User: How does an antibody grip a surface where aromatic and aliphatic side chains lie among charged and polar ones? That is the problem at this site on NTF2-related export protein.

The target is: MASVDFKTYVDQACRAAEEFVNVYYTTMDKRRRLLSRLYMGTATLVWNGNAVSGQESLSEFFEMLPSSEFQINVVDCQPVHDEATPSQTTVLVVICGTVKFEGNKQRDFNQNFLLTAQASPSNTVWKIASDCFRFQDWAS

The starting antibody Fv is: VH: EVTLKESGPALVKPTQTLTLTCTFSGFSLSNLIVGIGWIRQPPGKALEWLANIMVDDITTYNPSLKNRLTISKDTSKNQVVLTMTNMDPVDTATYYCARLYKPNFDVWGQGTMVTVSS VL: DIQMTQSPSSLSASVGDRVTITCLASEDIYNRLAWYQQKPGKAPKLLIYAADKLESGVPSRFSGSGSGTDYTLTISSLQPEDFATYYCQQYEGMRYTFGGGTKVEIK

Here is the predicted structure of the unmutated complex.
């Protein structure tokens, strides 16, 4: 049976997710105004335990953050099992890295995305459905 | 009802450090889209932004004054503190604190006049 | 830093007049613009945010417009309580810059 394909399956599913991560942090650092467009209209963020929901509120929050320099150290991803998301193709993405907000000290962070595939005529468009962000050396 | 009130010395000598306290009520700084900012206005002149603080102690500073300013908060007392070092007569102004909400200054304190004079 | 050039610096008007105040940004600010009213001895009061959105409790005779670098505050029919100084303020990129102000005086 194709159990040997599991690693290949994970690798293939995560290629688009890793490209999305590159776009995400480039947008976060260079084109902050456009960041909320990478989220679904009903997306949720939990930022250091504080919740915000919806593209409009996310945009308002992101615009309050200073200019940033993100460095990504590790990205892990896998497709979510169909039993957990039976009607929607989703990918779990786990990110570890550092961020320096202008005027603030550098901090370690972890961030997790649930990415969902959006069908389009020409290609798959990935959007964030759920986002969890936490400073590792600060708020906990 | 959202309120903010500035407190601190009315008179400061040149080279001294100014410390201002903003005491607020009716909102929480644990809210992701809420912060506190400081703005000053020299007599008869335009407004000048100084600094903001928001959730997780994320701060922003006016670049022209960055090395002179420190902003911090004490959420147990509903207070935000601004310090400004090396005061000069040109720093004579009314100093306001204001609520930063969905990056606008929607509620302001009354302001406190600070005179810097020998 | 984004500079804001506000004009005119002052104007005289009568009750009932239509008043227009202009702000020019040194670069695109993507509608991240607020307007404030300030009366003598008082703190500023937010009127307009996001270039054209009216703050709660602000009379509908106030309106904002513009895009890119060019922004306008309009008072459609000036009232006695509107004699004040008006400031525009950009907030693009968490860098806050105010215009020089426009003093609206009774004629």
């Amino acid at each position: 049976m194709a159990s040997v394909d599991f690693k290949t399956y994970v690798d293939q599913a995560c290629r688009a997710a890793e490209e999305f991560v590159n776009v995400y942090y480039t947008t976060m650092d260079k084109r902050r105004r456009l960041l909320s467009r990478l989220y679904m209209g009903t997306a949720t963020l939990v930022w250091n335990g504080n919740a915000v929901s919806g593209q409009e509120s996310l945009s308002e929050f992101f615009e309050m953050l200073p200019s940033s320099e993100f460095q990504i150290n590790v990205v892990d991803c896998q497709p979510v099992h169909d039993e957990a998301t039976p009607s929607q193709t989703t990918v779990l993405v786990v990110i570890c890295g550092t961020v320096k907000f202008e005027g603030n000290k550098q901090r370690d962070f972890n961030q997790n995305f649930l990415l969902t595939a959006q069908a389009s005529p020409s290609n798959t468009v990935w959007k964030i459905a759920s986002d969890c962000f936490r400073f590792q050396d600060w708020a906990s | 009802e959202v309120t903010l009130k500035e407190s601190g010395p009315a008179l400061v000598k040149p080279t001294q450090t100014l410390t201002l306290t903003c005491t607020f009520s009716g909102f929480s700084l644990s809210n992701l889209i809420v912060g506190i900012g400081w703005i000053r206005q020299p007599p008869g002149k335009a407004l000048e932004w100084l600094a903001n603080i928001m959730v997780d102690d994320i701060t922003t500073y006016n670049p022209s004054l960055k090395n002179r300013l420190t902003i911090s908060k004490d959420t147990s007392k509903n207070q935000v503190v601004l310090t400004m070092t090396n005061m000069d007569p040109v720093d004579t102004a009314t100093y306001y604190c204001a609520r930063l909400y969905k990056p606008n200054f929607d509620v302001w304190g009354q302001g406190t006049m600070v005179t810097v004079s020998s | 830093d984004i500079q804001m050039t506000q004009s005119p610096s002052s104007l005289s008007a009568s009750v009932g007049d239509r008043v227009t105040i202009t702000c020019l940004a040194s670069e695109d600010i993507y509608n991240r613009l607020a307007w404030y009213q300030q009366k003598p001895g008082k703190a500023p009061k937010l009127l307009i945010y996001a270039a054209d959105k009216l703050e709660s409790g602000v009379p509908s005779r106030f309106s904002g417009s513009g895009s890119g670098t060019d922004y306008t505050l309009t008072i459609s029919s000036l009232q006695p309580e509107d004699f004040a100084t008006y400031y525009c303020q950009q907030y693009e990129g968490m860098r806050y810059t105010f215009g020089g102000g426009t003093k609206v005086e009774i004629k």

Advisor: It has to cover nonpolar surface without leaving buried polar groups short of partners. Every structure and effect described here is computed, and none has been confirmed by experiment. Residues are numbered sequentially along each chain.

User: What happens with heavy-chain Leu32 to Phe, heavy-chain Asp57 to Tyr and light-chain Arg32 to Lys together?

Advisor: This variant is computed to be unfavorable, so the start remains the working design. Heavy-chain Leu32 nestles among target Trp47, Asn50, Val52 and Phe61, whereas Phe only grazes Asn50, and heavy-chain Met54 loses target Phe61 and Leu65. Heavy-chain position 57 stays marginal, and the light-chain Lys preserves a salt bridge to target Glu63. The ring may fit poorly, but the mutations are not separated.

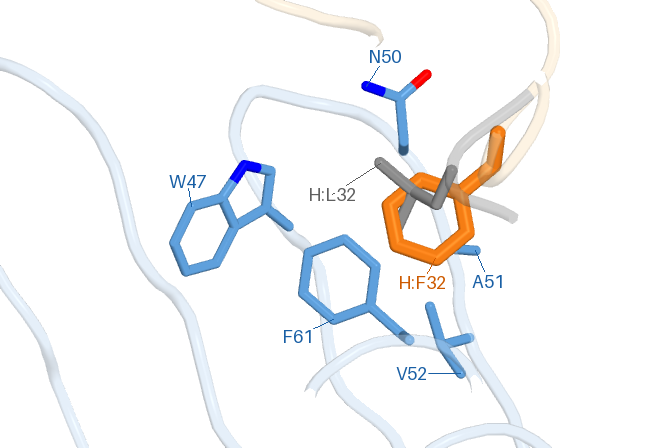
Heavy-chain Leu32 to Phe, with the old side chain gray, the new one orange, and target Trp47, Asn50, Val52 and Phe61 blue. Dashes in these pictures mark polar contacts in a single prediction; the text goes by what most predictions agree on, which may be fewer bonds.

User: What about light-chain Gly93 to Tyr?

Advisor: It comes out neutral and is not kept. Neither residue at this CDR-L3 position makes lasting contact with the target.

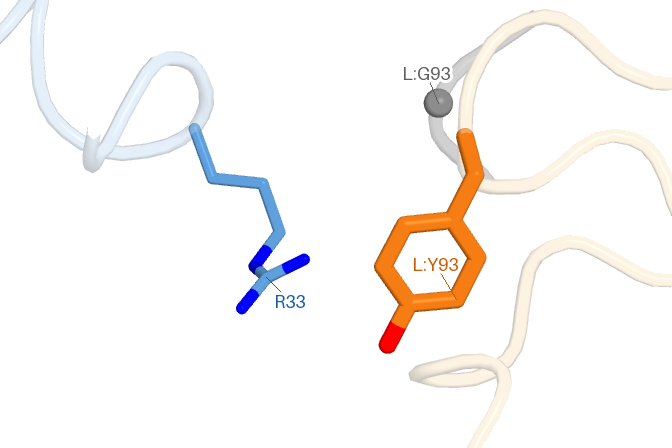
Light-chain Gly93 to Tyr, shown with target Arg33.

User: And heavy-chain Pro103 to Ala?

Advisor: That is computed to be favorable and enters the working design. Pro in CDR-H3 rests against target Met64. Ala only brushes it, while heavy-chain Ile33 now reaches that methionine. Removing the rigid ring may let the neighboring loops settle differently.

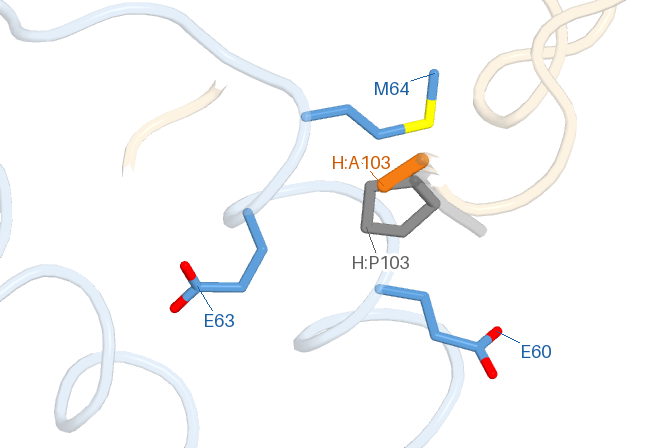
Heavy-chain Pro103 to Ala, with target Glu60, Glu63 and Met64.

User: How does heavy-chain Thr59 to Val fare?

Advisor: The mutation is computed to be favorable and is carried forward. This CDR-H2 residue keeps its backbone hydrogen bond to target Asn104 but gives up the one from its hydroxyl. The contacts do not explain the gain.

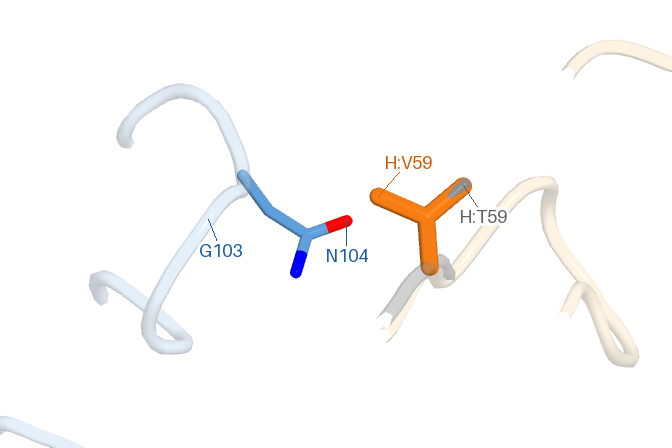
Heavy-chain Thr59 to Val, with target Gly103 and Asn104.

User: What about heavy-chain Val59 to Ser?

Advisor: Ser is computed to be unfavorable, so Val stays. The backbone bond to target Asn104 persists, and heavy-chain Thr60 gains contact with target Pro66. Since Val outperforms both Thr and Ser, a branched, nonpolar side chain may best support the local backbone shape.

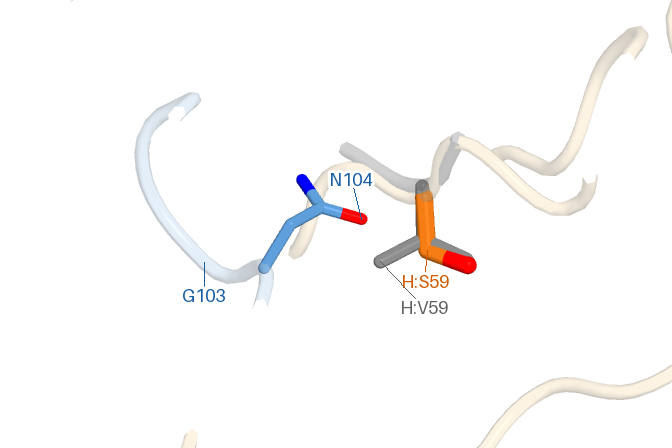
Heavy-chain Val59 to Ser, with target Gly103 and Asn104.

User: And next door, heavy-chain Ile58 to Asn?

Advisor: This is computed to be strongly unfavorable, and Ile is retained. Ile lies against target Leu65, Pro66 and Phe135, of which Asn keeps only Pro66. Heavy-chain Met54 also loses target Phe61 and Leu65, and heavy-chain Asp56 loses its hydrogen bond to target Asn48. An amide probably suits this oily patch poorly, unsettling more of CDR-H2.

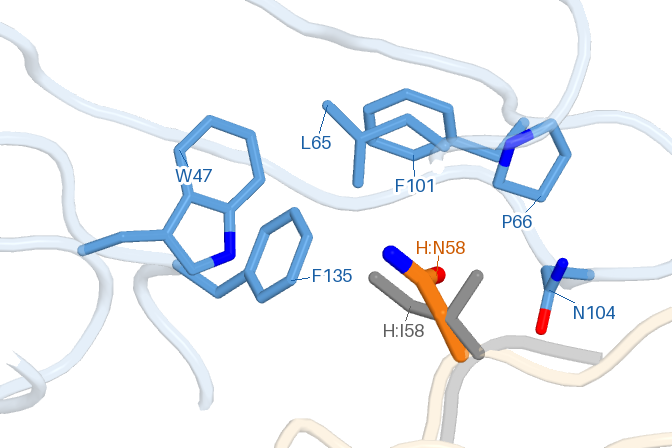
Heavy-chain Ile58 to Asn, with target residues including Leu65, Pro66, Phe101 and Phe135.

User: What does light-chain Tyr30 to Asp do?

Advisor: The computed effect is neutral, so Tyr remains. In CDR-L1, Tyr leans on target Arg33 and hydrogen-bonds to it, while Asp stays in contact and forms a salt bridge. The two arrangements appear to be worth about the same.

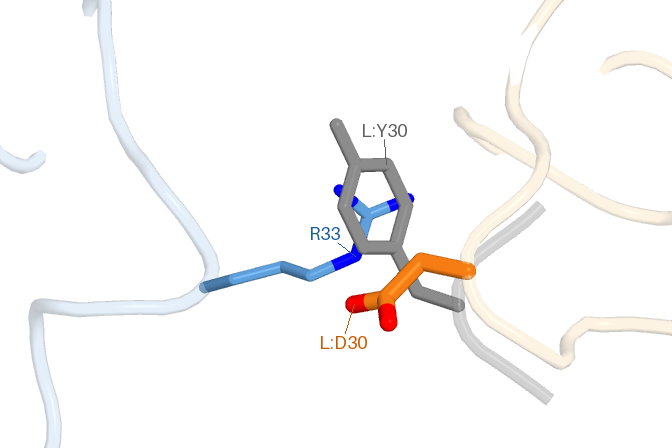
Light-chain Tyr30 to Asp, with target Arg33.

User: And light-chain Arg32 to Ser?

Advisor: It makes no clear difference and is not adopted. Arg touches target Glu63 and forms a salt bridge, whereas Ser has no lasting contact. That pairing seems dispensable, perhaps because water can satisfy the glutamate.

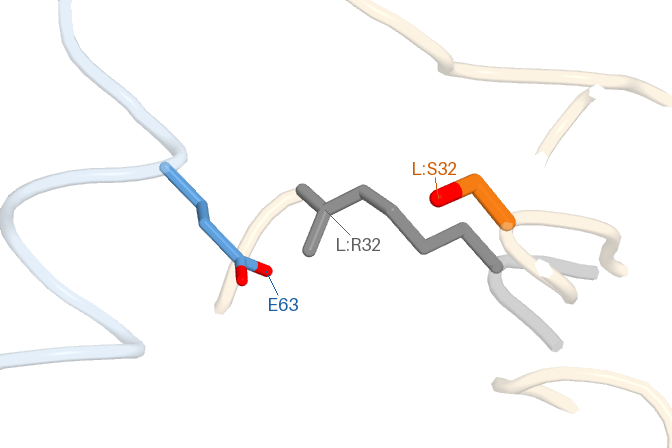
Light-chain Arg32 to Ser, with target Glu63.

User: What about combining heavy-chain Ile33 to Val, heavy-chain Met54 to Ile and light-chain Arg95 to Leu?

Advisor: The combination is computed to be favorable, and all three join the working design. Heavy-chain Val33 keeps the contacts with target Glu60 and Phe61. Heavy-chain Ile54 holds target Met64 but lets go of Phe61 and Leu65, and light-chain Leu95 gives up the salt bridge to target Glu102. Meanwhile, heavy-chain Ile58 gains target Phe101. A better-seated CDR-H2 might outweigh the losses, but no single mutation can be credited.

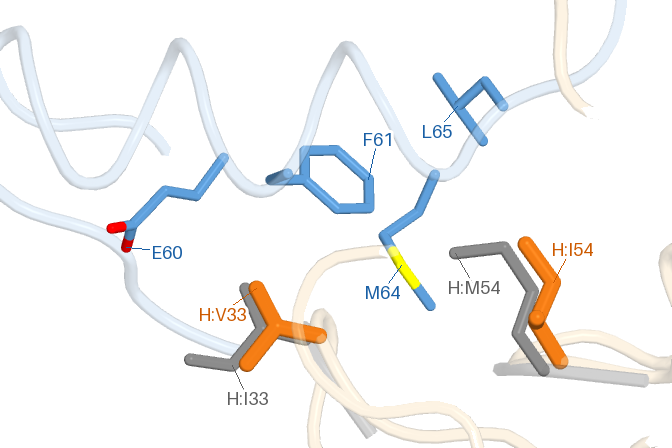
Heavy-chain Ile33 to Val and Met54 to Ile, with target Glu60, Phe61, Met64 and Leu65.

User: How about light-chain Tyr96 to Phe?

Advisor: This variant is computed to be neutral and is set aside. Neither ring engages the target consistently, and a hydrogen bond gained between light-chain Tyr30 and target Arg33 brings no evident benefit.

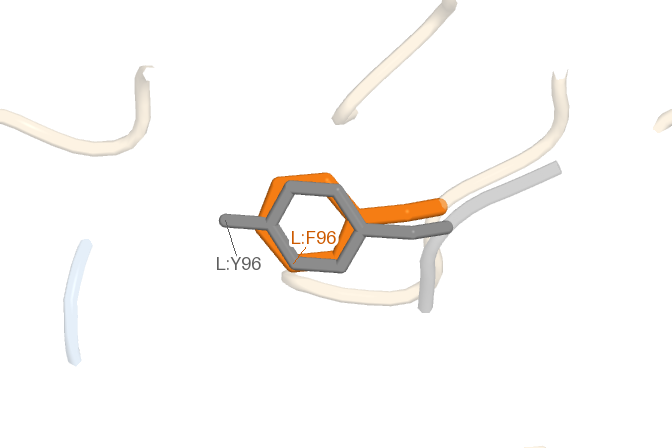
Light-chain Tyr96 to Phe, with no target residue near enough to draw.

User: What happens with heavy-chain Leu32 to Glu?

Advisor: Glu is computed to be unfavorable, so Leu stays. Its CDR-H1 contacts with target Trp47, Asn50, Val52 and Phe61 give way to a backbone hydrogen bond with Asn50. Heavy-chain Val33 shifts from target Glu60 toward Asn50 and Val52, and heavy-chain Lys102 loses its salt bridge to target Glu60. The cost of burying a carboxylate plausibly drives this rearrangement.

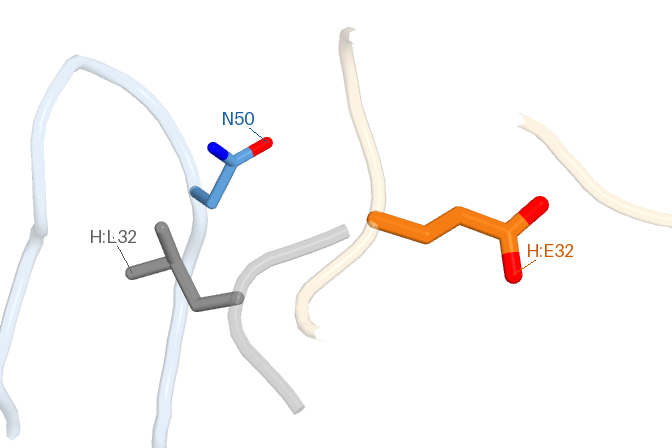
Heavy-chain Leu32 to Glu, with target Asn50 and the old binder overlaid on the new pose.

User: And heavy-chain Lys102 to Gln?

Advisor: That mutation is computed to be unfavorable and is dropped. Lys lies along target Glu60 and pairs with its charge, while Gln merely skims target Glu60 and Met64. This CDR-H3 salt bridge seems to matter.

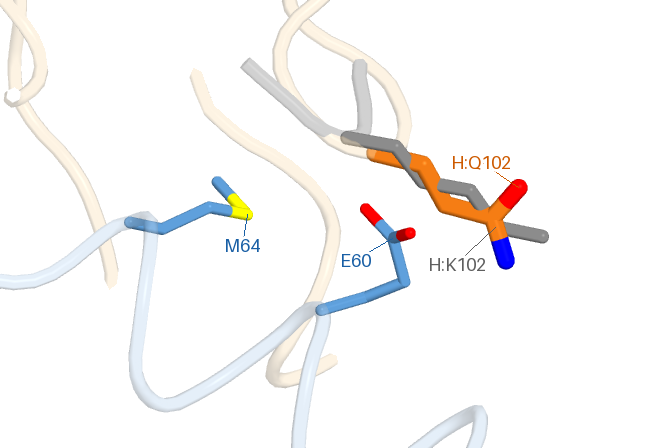
Heavy-chain Lys102 to Gln, with target Glu60 and Met64.

User: What does light-chain Tyr30 to Asp do in the present working design?

Advisor: Again the result is neutral, and Tyr is kept. Here Tyr simply rests on target Arg33, and Asp adds a salt bridge to that contact without a clear gain.

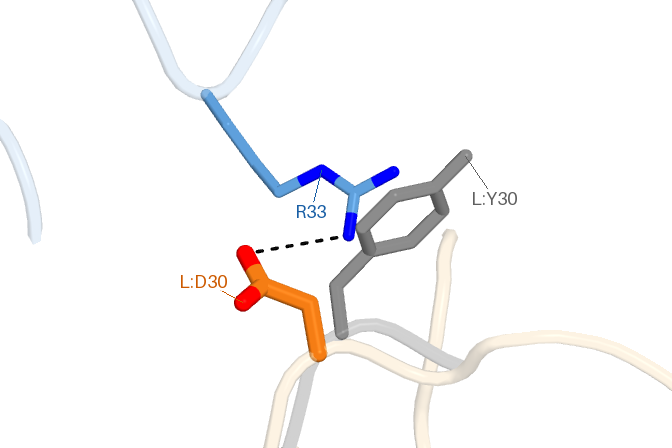
Light-chain Tyr30 to Asp, beside target Arg33.

User: What about heavy-chain Leu32 to Lys?

Advisor: Lys is computed to be strongly unfavorable, leaving the working design unchanged. It still reaches target Val52 and Phe61, and touches Ala51 and hydrogen-bonds to its backbone, but loses Trp47 and Asn50. With either charge faring worse than Leu, this spot appears to prefer a nonpolar side chain.

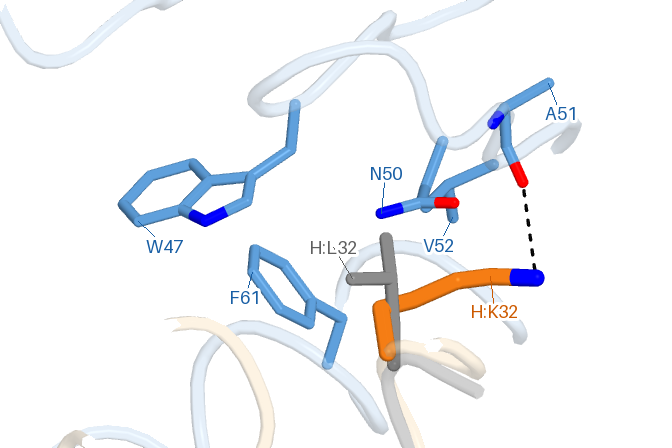
Heavy-chain Leu32 to Lys, with target Trp47, Asn50, Ala51, Val52 and Phe61.

User: Which design is best overall?

Advisor: It carries heavy-chain Ile33 to Val, Met54 to Ile, Thr59 to Val and Pro103 to Ala, plus light-chain Arg95 to Leu. It is computed to be far more favorable than the start, with a confidently predicted interface.

Its sequence is: VH: EVTLKESGPALVKPTQTLTLTCTFSGFSLSNLVVGIGWIRQPPGKALEWLANIIVDDIVTYNPSLKNRLTISKDTSKNQVVLTMTNMDPVDTATYYCARLYKANFDVWGQGTMVTVSS VL: DIQMTQSPSSLSASVGDRVTITCLASEDIYNRLAWYQQKPGKAPKLLIYAADKLESGVPSRFSGSGSGTDYTLTISSLQPEDFATYYCQQYEGMLYTFGGGTKVEIK

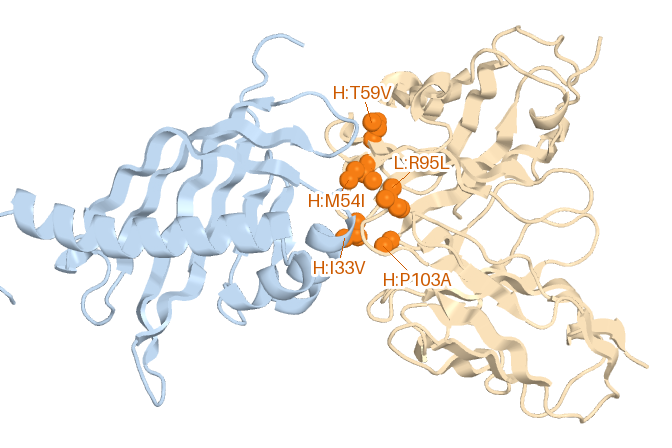
The final complex, with the target pale blue, the binder pale orange and the side chains that differ from the start as orange spheres.

User: So what does this target want from a binder?

Advisor: The predictions favor aliphatic anchors on the heavy chain: Leu32 against target Trp47, Val52 and Phe61, and Ile58 against target Pro66, Phe101 and Phe135. They also favor a positive charge at heavy-chain 102, facing target Glu60. Heavy-chain Asp56 hydrogen-bonds to target Trp47, Asn48 and Arg107, though no variant tests its importance.

Around these, the predictions prefer heavy-chain Val59 and a small Ala103, with heavy-chain Val33 and Ile54 and light-chain Leu95 supported only as a set. Light-chain positions 30, 32, 93 and 96 are indifferent to the single mutations tried, so a salt bridge does not automatically help. The predictions argue against a charge, and possibly a bulky ring, at heavy-chain 32, a polar amide at heavy-chain 58, a hydroxyl at heavy-chain 59, and removing the charge at heavy-chain 102.